A helical minibinder against a MarR family regulator

A tyrosine on the target's first helix lies among three aromatic side chains of the binder and accepts the close approach of its backbone in a hydrogen bond. The target is a MarR family winged helix-turn-helix transcriptional regulator from Sporolactobacillaceae, and the binder is a two-helix protein of 63 residues. All structures and binding effects described here are computed, not measured.

Target sequence: MDEKKLTHWVDRYEELSFLIQKKGEYMVNKKIFTDDEMSEPLTYDQHFALRCIKKYEPCTSTDLARLFHVQKSAITALINRLVDKALILRERSQEDRRIVYLRLTDKGMALFEDCQAMIHDIVSVFINRLDEKEIETFIATYEKISVAMDEAIKEGGQKSP

Starting binder: MKTTAERLEEIIDEMTEKSRRFRAIENDDSTSKKEKRRAFIRLMFNDLIMAFYVAFYIIFKSQ

Positions refer to the binder, while names such as Y13, the tyrosine just described, refer to the target. Each variant is built on the baseline, the best design so far.

The first variant changes M to L at position 44, F to I at 45 and Y to F at 53. The methionine touches Y44 and I119, the phenylalanine I122 and F126, and the tyrosine Y13 and E14. With these mutations, the predicted hold on the target is about unchanged, and the starting design remains the baseline. Position 53 adds S17 while the other two lose hydrophobic partners, so gains and losses may cancel.

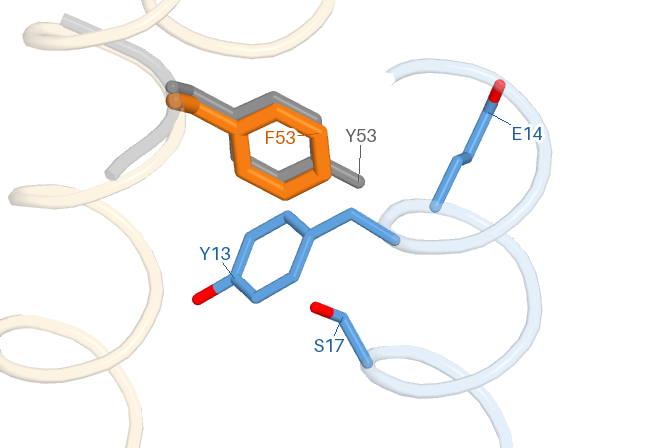
Y to F at position 53 beside target Y13, E14 and S17, with the old side chain gray, the new one orange and target residues blue. These views use one predicted model apiece and draw its polar contacts as dashes; the discussion ignores those that don't recur across predictions.

Next come T to E at position 4, R to N at 38 and F to Y at 52. The threonine hydrogen bonds to T7, the arginine to N29, and the ring sits among Y13, F138, Y142 and I145. For binding, the set is predicted to be detrimental. Both hydrogen bonds disappear, the glutamate approaches the like-charged D11, and the tyrosine loses F138. Any of these could contribute.

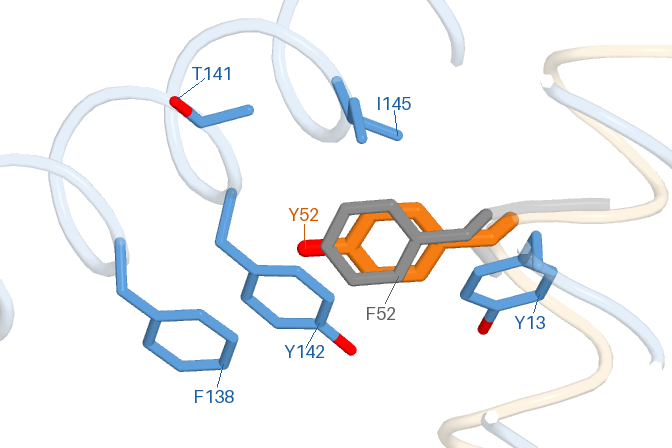
F to Y at position 52 among target Y13, F138, Y142 and I145.

L to V at position 8, R to Y at 42 and V to M at 54 alter residues that respectively touch V10, graze E25 and meet M149. Swap these in and the modelled binder performs much like the baseline. Positions 8 and 54 keep their partners, suggesting some latitude in size, and the tyrosine rests on Q21.

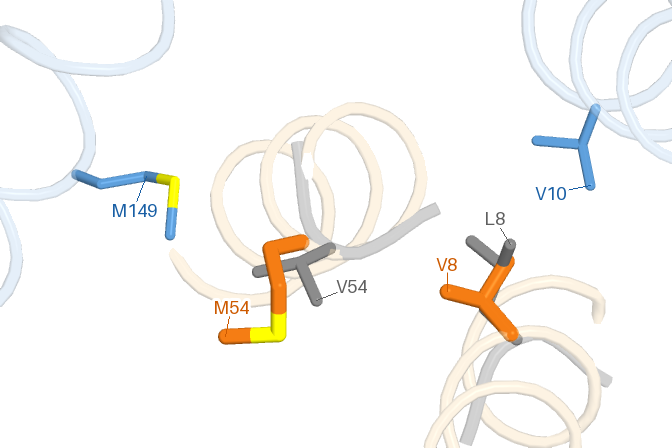
L to V at position 8 and V to M at 54, with target V10 and M149.

Another variant combines R to L at position 42, L to V at 48 and Q to L at 63. The arginine grazes E25, the leucine lies against Y142, and the glutamine hydrogen bonds to the backbone of M1. The predicted hold tightens, and all three mutations enter the baseline. The new leucines settle against E25 and E3, while the valine makes only glancing contacts. Covering the carbon stems of these glutamates may help, although no mutation is tested alone.

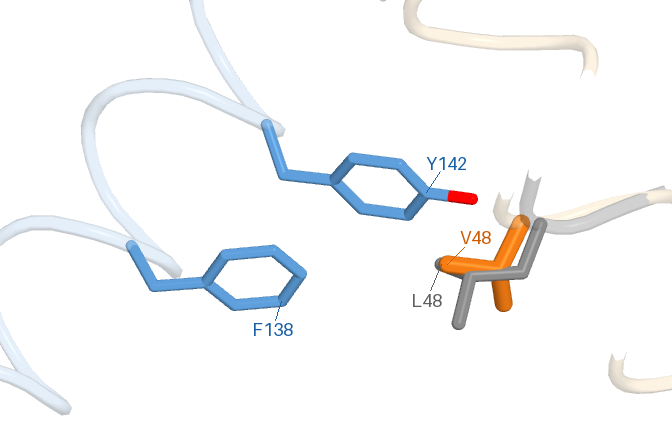
L to V at position 48 near target F138 and Y142.

R to T at position 38, V to R at 48 and I to L at 59 follow. The arginine engages V28 and N29, the valine skims Y13, F138 and Y142, and the isoleucine touches L6. The computed effect on binding is detrimental. The new arginine hydrogen bonds to Y44, but the bond to N29 is lost, and a charge may be costly in the aromatic surroundings of position 48.

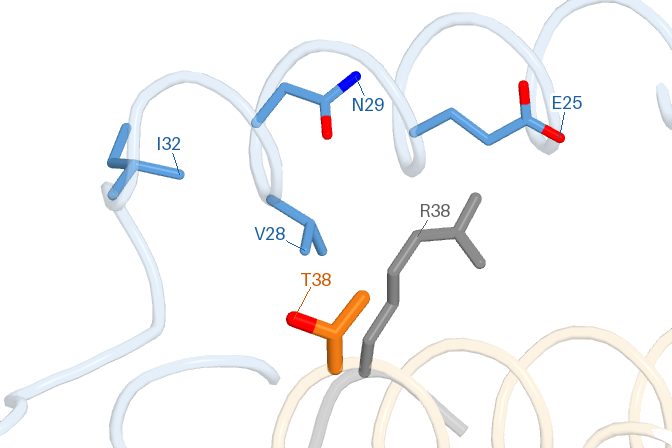
R to T at position 38 near target V28 and N29.

The next variant makes E to Y at position 26, K to I at 33 and Y to N at 57. The first two residues hydrogen bond to the backbones of Y44 and M38, while the third has no lasting partner. The binder ends up far weaker in prediction. The new tyrosine bonds to the P41 backbone instead, and the isoleucine scarcely reaches M38, which suggests a poorer fit along this target loop.

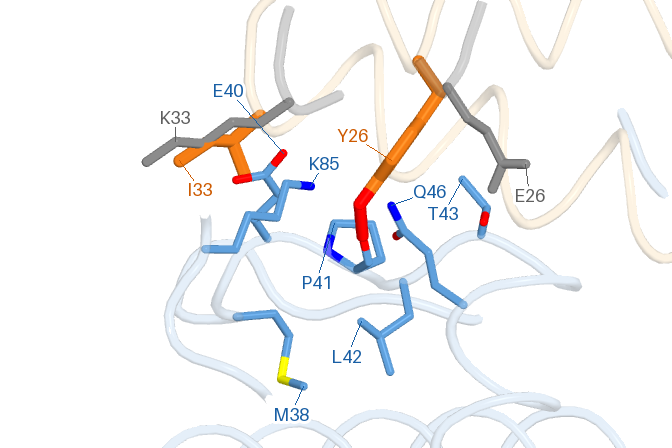
E to Y at position 26 and K to I at 33, along target M38, P41, L42 and T43.

L to F at position 8, R to E at 37 and F to L at 45 come together. The leucine meets V10, the arginine lies across I32, M38 and M118, and the phenylalanine touches G24 and F126. The modelled hold loosens. The binder's new glutamate sits near the target's own E37, making repulsion a plausible cause, though position 45 also trades its partners for I20.

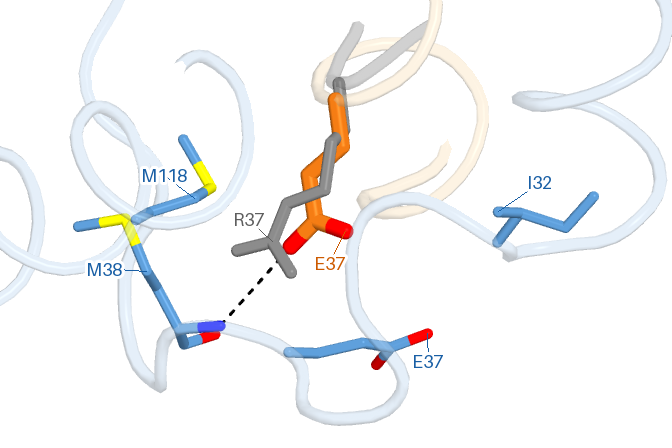
R to E at position 37 near target I32, E37, M38 and M118.

Then come M to Y at position 44, N to S at 46 and Y to N at 53. The methionine contacts Y44 and I119, the asparagine brushes Q21, and the tyrosine covers Y13 and E14. For predicted binding, this is severely detrimental. Position 44 keeps its partners and position 46 disengages. The new asparagine hydrogen bonds to Y13 but leaves E14, probably a poor exchange for a broad ring.

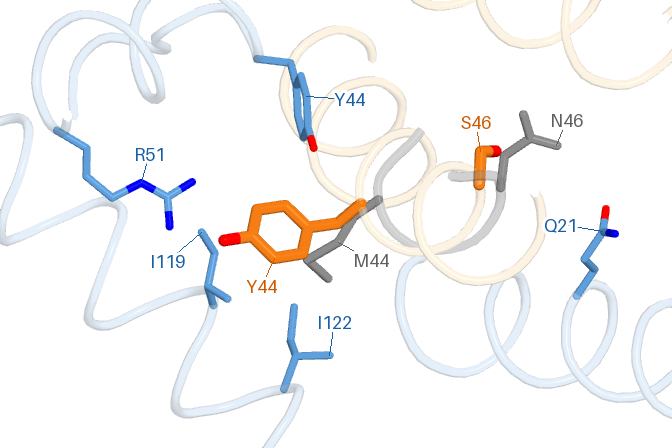
M to Y at position 44 and N to S at 46, with target Q21, Y44 and I119.

Y to N at position 53 recurs with I to V at 41 and I to Y at 58. The first isoleucine touches V28, M118 and I122, the second A148 and A152. Swap these in and the binder is expected to be far weaker. The valine retains its neighbours, position 58 loses A148, and the asparagine hardly reaches Y13 and E14. Two large setbacks now share that asparagine, which implicates it without isolating it.

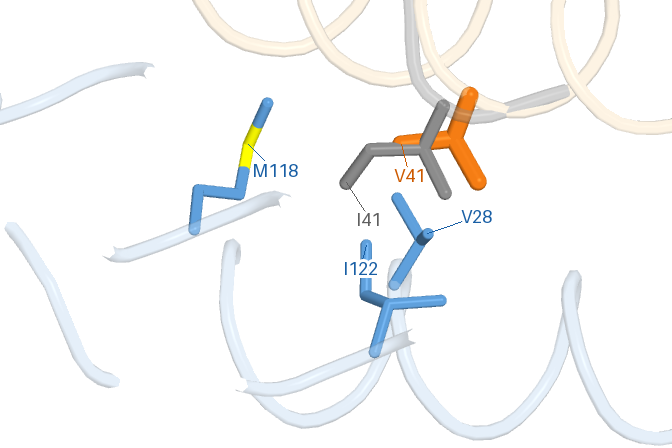
I to V at position 41 among target V28, M118 and I122.

K to E at position 18, K to Y at 33 and L to F at 63 replace residues that respectively brush Q21, bond to the M38 backbone and touch E3. The computed hold stays about the same. The tyrosine lies along M38 to P41, perhaps compensating for the lost hydrogen bond, and the phenylalanine adds L6.

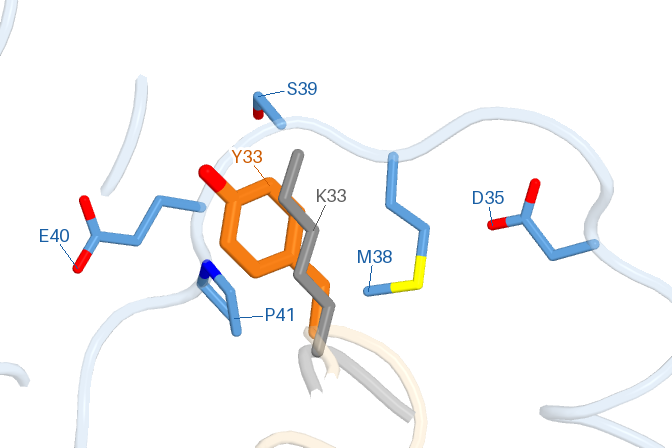
K to Y at position 33 beside target M38, S39, E40 and P41.

Another set is T to R at position 4, M to F at 44 and D to N at 47. The threonine engages T7 and V10, the methionine Y44 and I119, and the aspartate grazes Y142. The predicted effect is detrimental. The arginine loses the T7 hydrogen bond and the phenylalanine misses I119, so both original side chains may fit better.

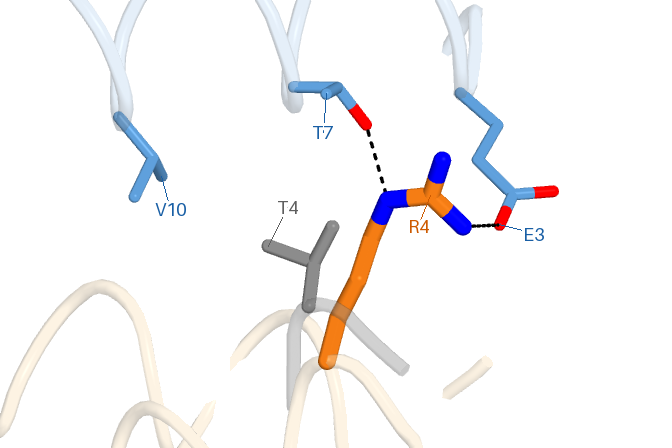
T to R at position 4 near target E3, T7 and V10.

R to I at position 23, E to D at 26 and I to L at 41 follow. The arginine forms a salt bridge with D45, the glutamate bonds to the Y44 backbone, and the isoleucine meets V28, M118 and I122. The resulting binder is predicted to roughly match the baseline. Both conservative replacements preserve their contacts, and the lost salt bridge appears dispensable here.

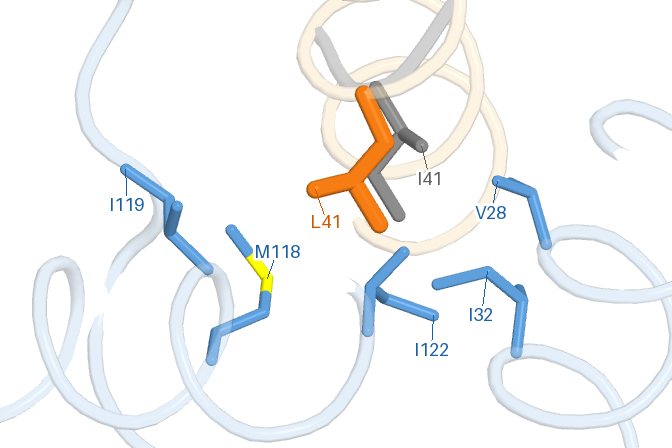
I to L at position 41 among target V28, M118 and I122.

F to I at position 45 and Y to F at 53 return, now with I to L at 58. The old residues touch G24 and F126, Y13 and E14, and A148 and A152, respectively. The predicted hold tightens, and this variant becomes the baseline. Position 53 adds S17 and position 58 adds M149, while position 45 makes only light contact. Since the first two mutations were part of a neutral set earlier, the difference may lie in the new leucine, the retained methionine at 44 or the changed background.

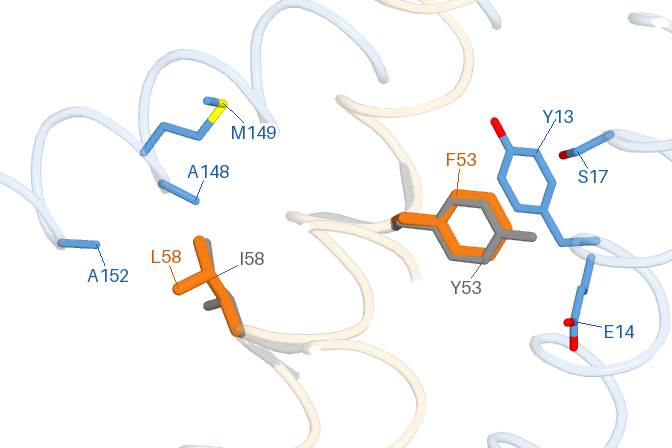
Y to F at position 53 and I to L at 58, with target Y13, E14, S17, A148, M149 and A152.

Next are E to S at position 26, I to L at 41 and A to R at 51. The glutamate engages T43 and the Y44 backbone, the isoleucine V28, F33 and I122, and the alanine Y142. For modelled binding, the combination is severely detrimental. The serine loses the hydrogen bond, and a long charged side chain now abuts Y142. These are likelier causes than the previously tolerated leucine.

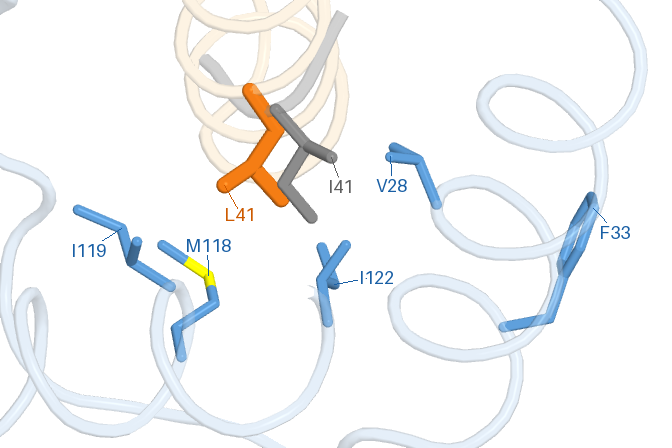
I to L at position 41 with target V28, F33, M118 and I122.

A further variant carries E to V at position 10, K to R at 33 and V to I at 54. The glutamate has no regular partner, the lysine touches P41 and the valine M149. Swap these in and predicted binding resembles the baseline's. The arginine adds a hydrogen bond to the M38 backbone without evident benefit, perhaps because water competes for it.

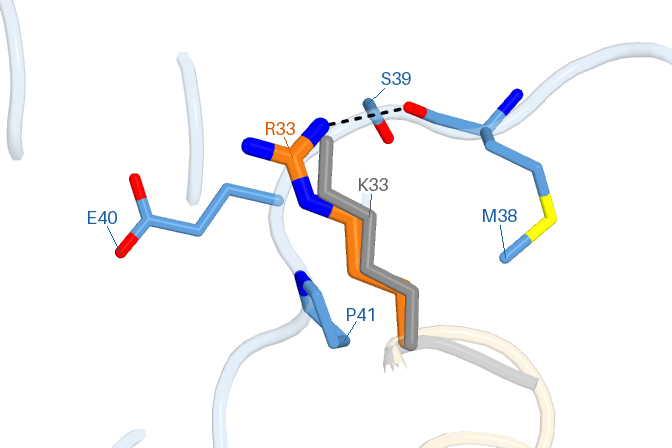
K to R at position 33 beside target M38 and P41.

R to K at position 23, K to R at 34 and L to F at 58 come next. The arginine pairs with D45, the lysine lies near the like-charged K31, and the leucine spans A148, M149 and A152. The computed hold loosens. The salt bridge disappears and the phenylalanine touches only A152. Losing that bridge was tolerated before, so position 58 is the stronger suspect.

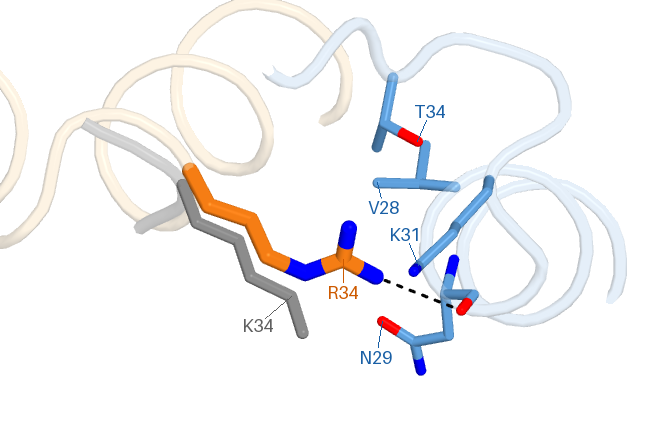
K to R at position 34 near target N29 and K31.

Another variant makes L to F at position 42, V to I at 48 and F to Y at 53. The leucine touches E25, the valine skims the aromatic cluster, and the phenylalanine covers Y13, E14 and S17. The expected effect on binding is detrimental. Position 42 gains V28, but position 53 loses S17 and position 46 its hydrogen bond to Q21. These small shifts do not settle the cause.

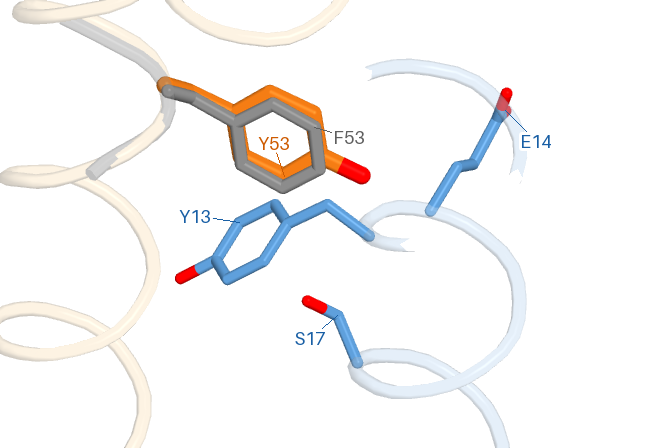
F to Y at position 53 beside target Y13, E14 and S17.

K to R at position 34, L to R at 42 and F to L at 52 are then combined. The lysine neighbours K31, the leucine meets E25, and the ring nests among Y13, F138, T141, Y142 and I145. The binder ends up weaker in prediction. Position 42 only grazes the target, and the new leucine retains just Y13, probably leaving the pocket underfilled.

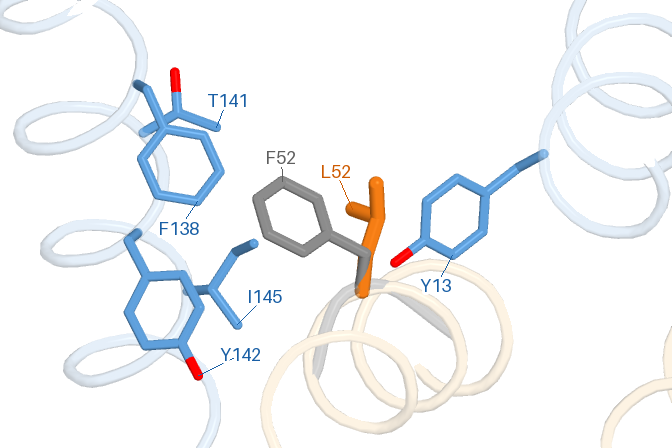
F to L at position 52 among target Y13, F138, T141, Y142 and I145.

F to K at position 40, L to Q at 42 and L to P at 58 follow. The ring contacts T43, Y44, C115, M118 and I119, and the leucines touch E25 and the patch around M149. The predicted hold loosens drastically. No reliable binding arrangement emerges, so contacts cannot explain the result, but a charge in a largely hydrophobic pocket and a proline within a helix are both plausible causes.

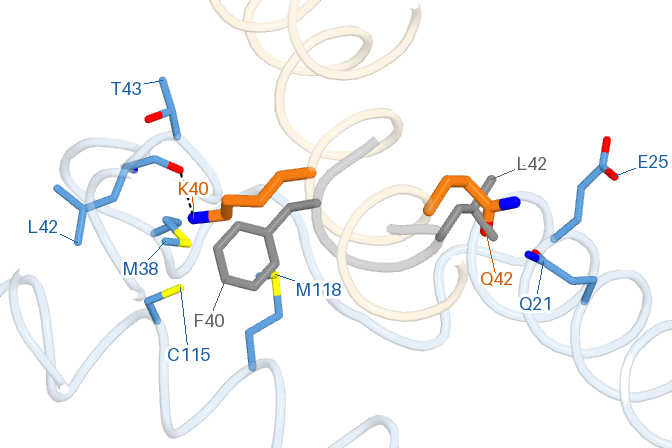
F to K at position 40 and L to Q at 42, with target E25, T43, C115 and M118.

The best design carries R to L at position 42, F to I at 45, L to V at 48, Y to F at 53, I to L at 58 and Q to L at 63. It is predicted to bind far better than the starting design, with a confidently modelled interface.

Final binder: MKTTAERLEEIIDEMTEKSRRFRAIENDDSTSKKEKRRAFILLMINDVIMAFFVAFYLIFKSL

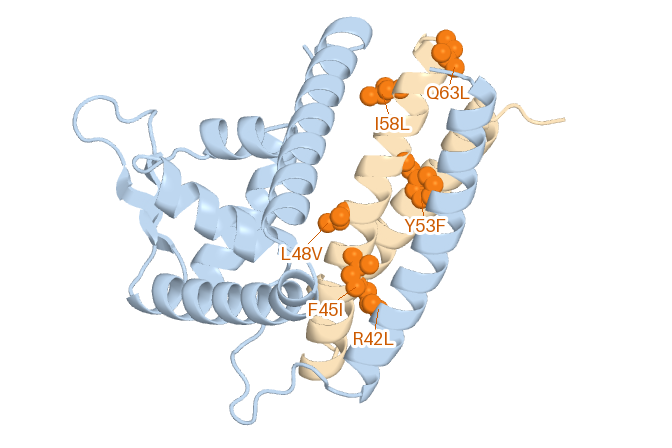
The final complex, with the target pale blue, the binder pale orange and side chains that differ from the start as orange spheres.

The predictions favor a largely hydrophobic face on the binder's second helix, although grouped mutations make each preference an inference. Phenylalanine suits the pocket by C115 at position 40, the aromatic cluster at 52 and the surface over Y13 and E14 at 53. Around these rings, the favored residues are aliphatic at 41, methionine at 44, small and nonpolar at 48 and 51, and leucine at 42 and 58, with leucine or phenylalanine at 63.

At the rim, the predictions favor hydrogen bonds from threonine at position 4, an acidic residue at 26 and arginine at 38. They disfavor acids beside target D11 or E37, positive charges at positions 40, 48 and 51, asparagine at 53, and aromatic rings or proline at 58.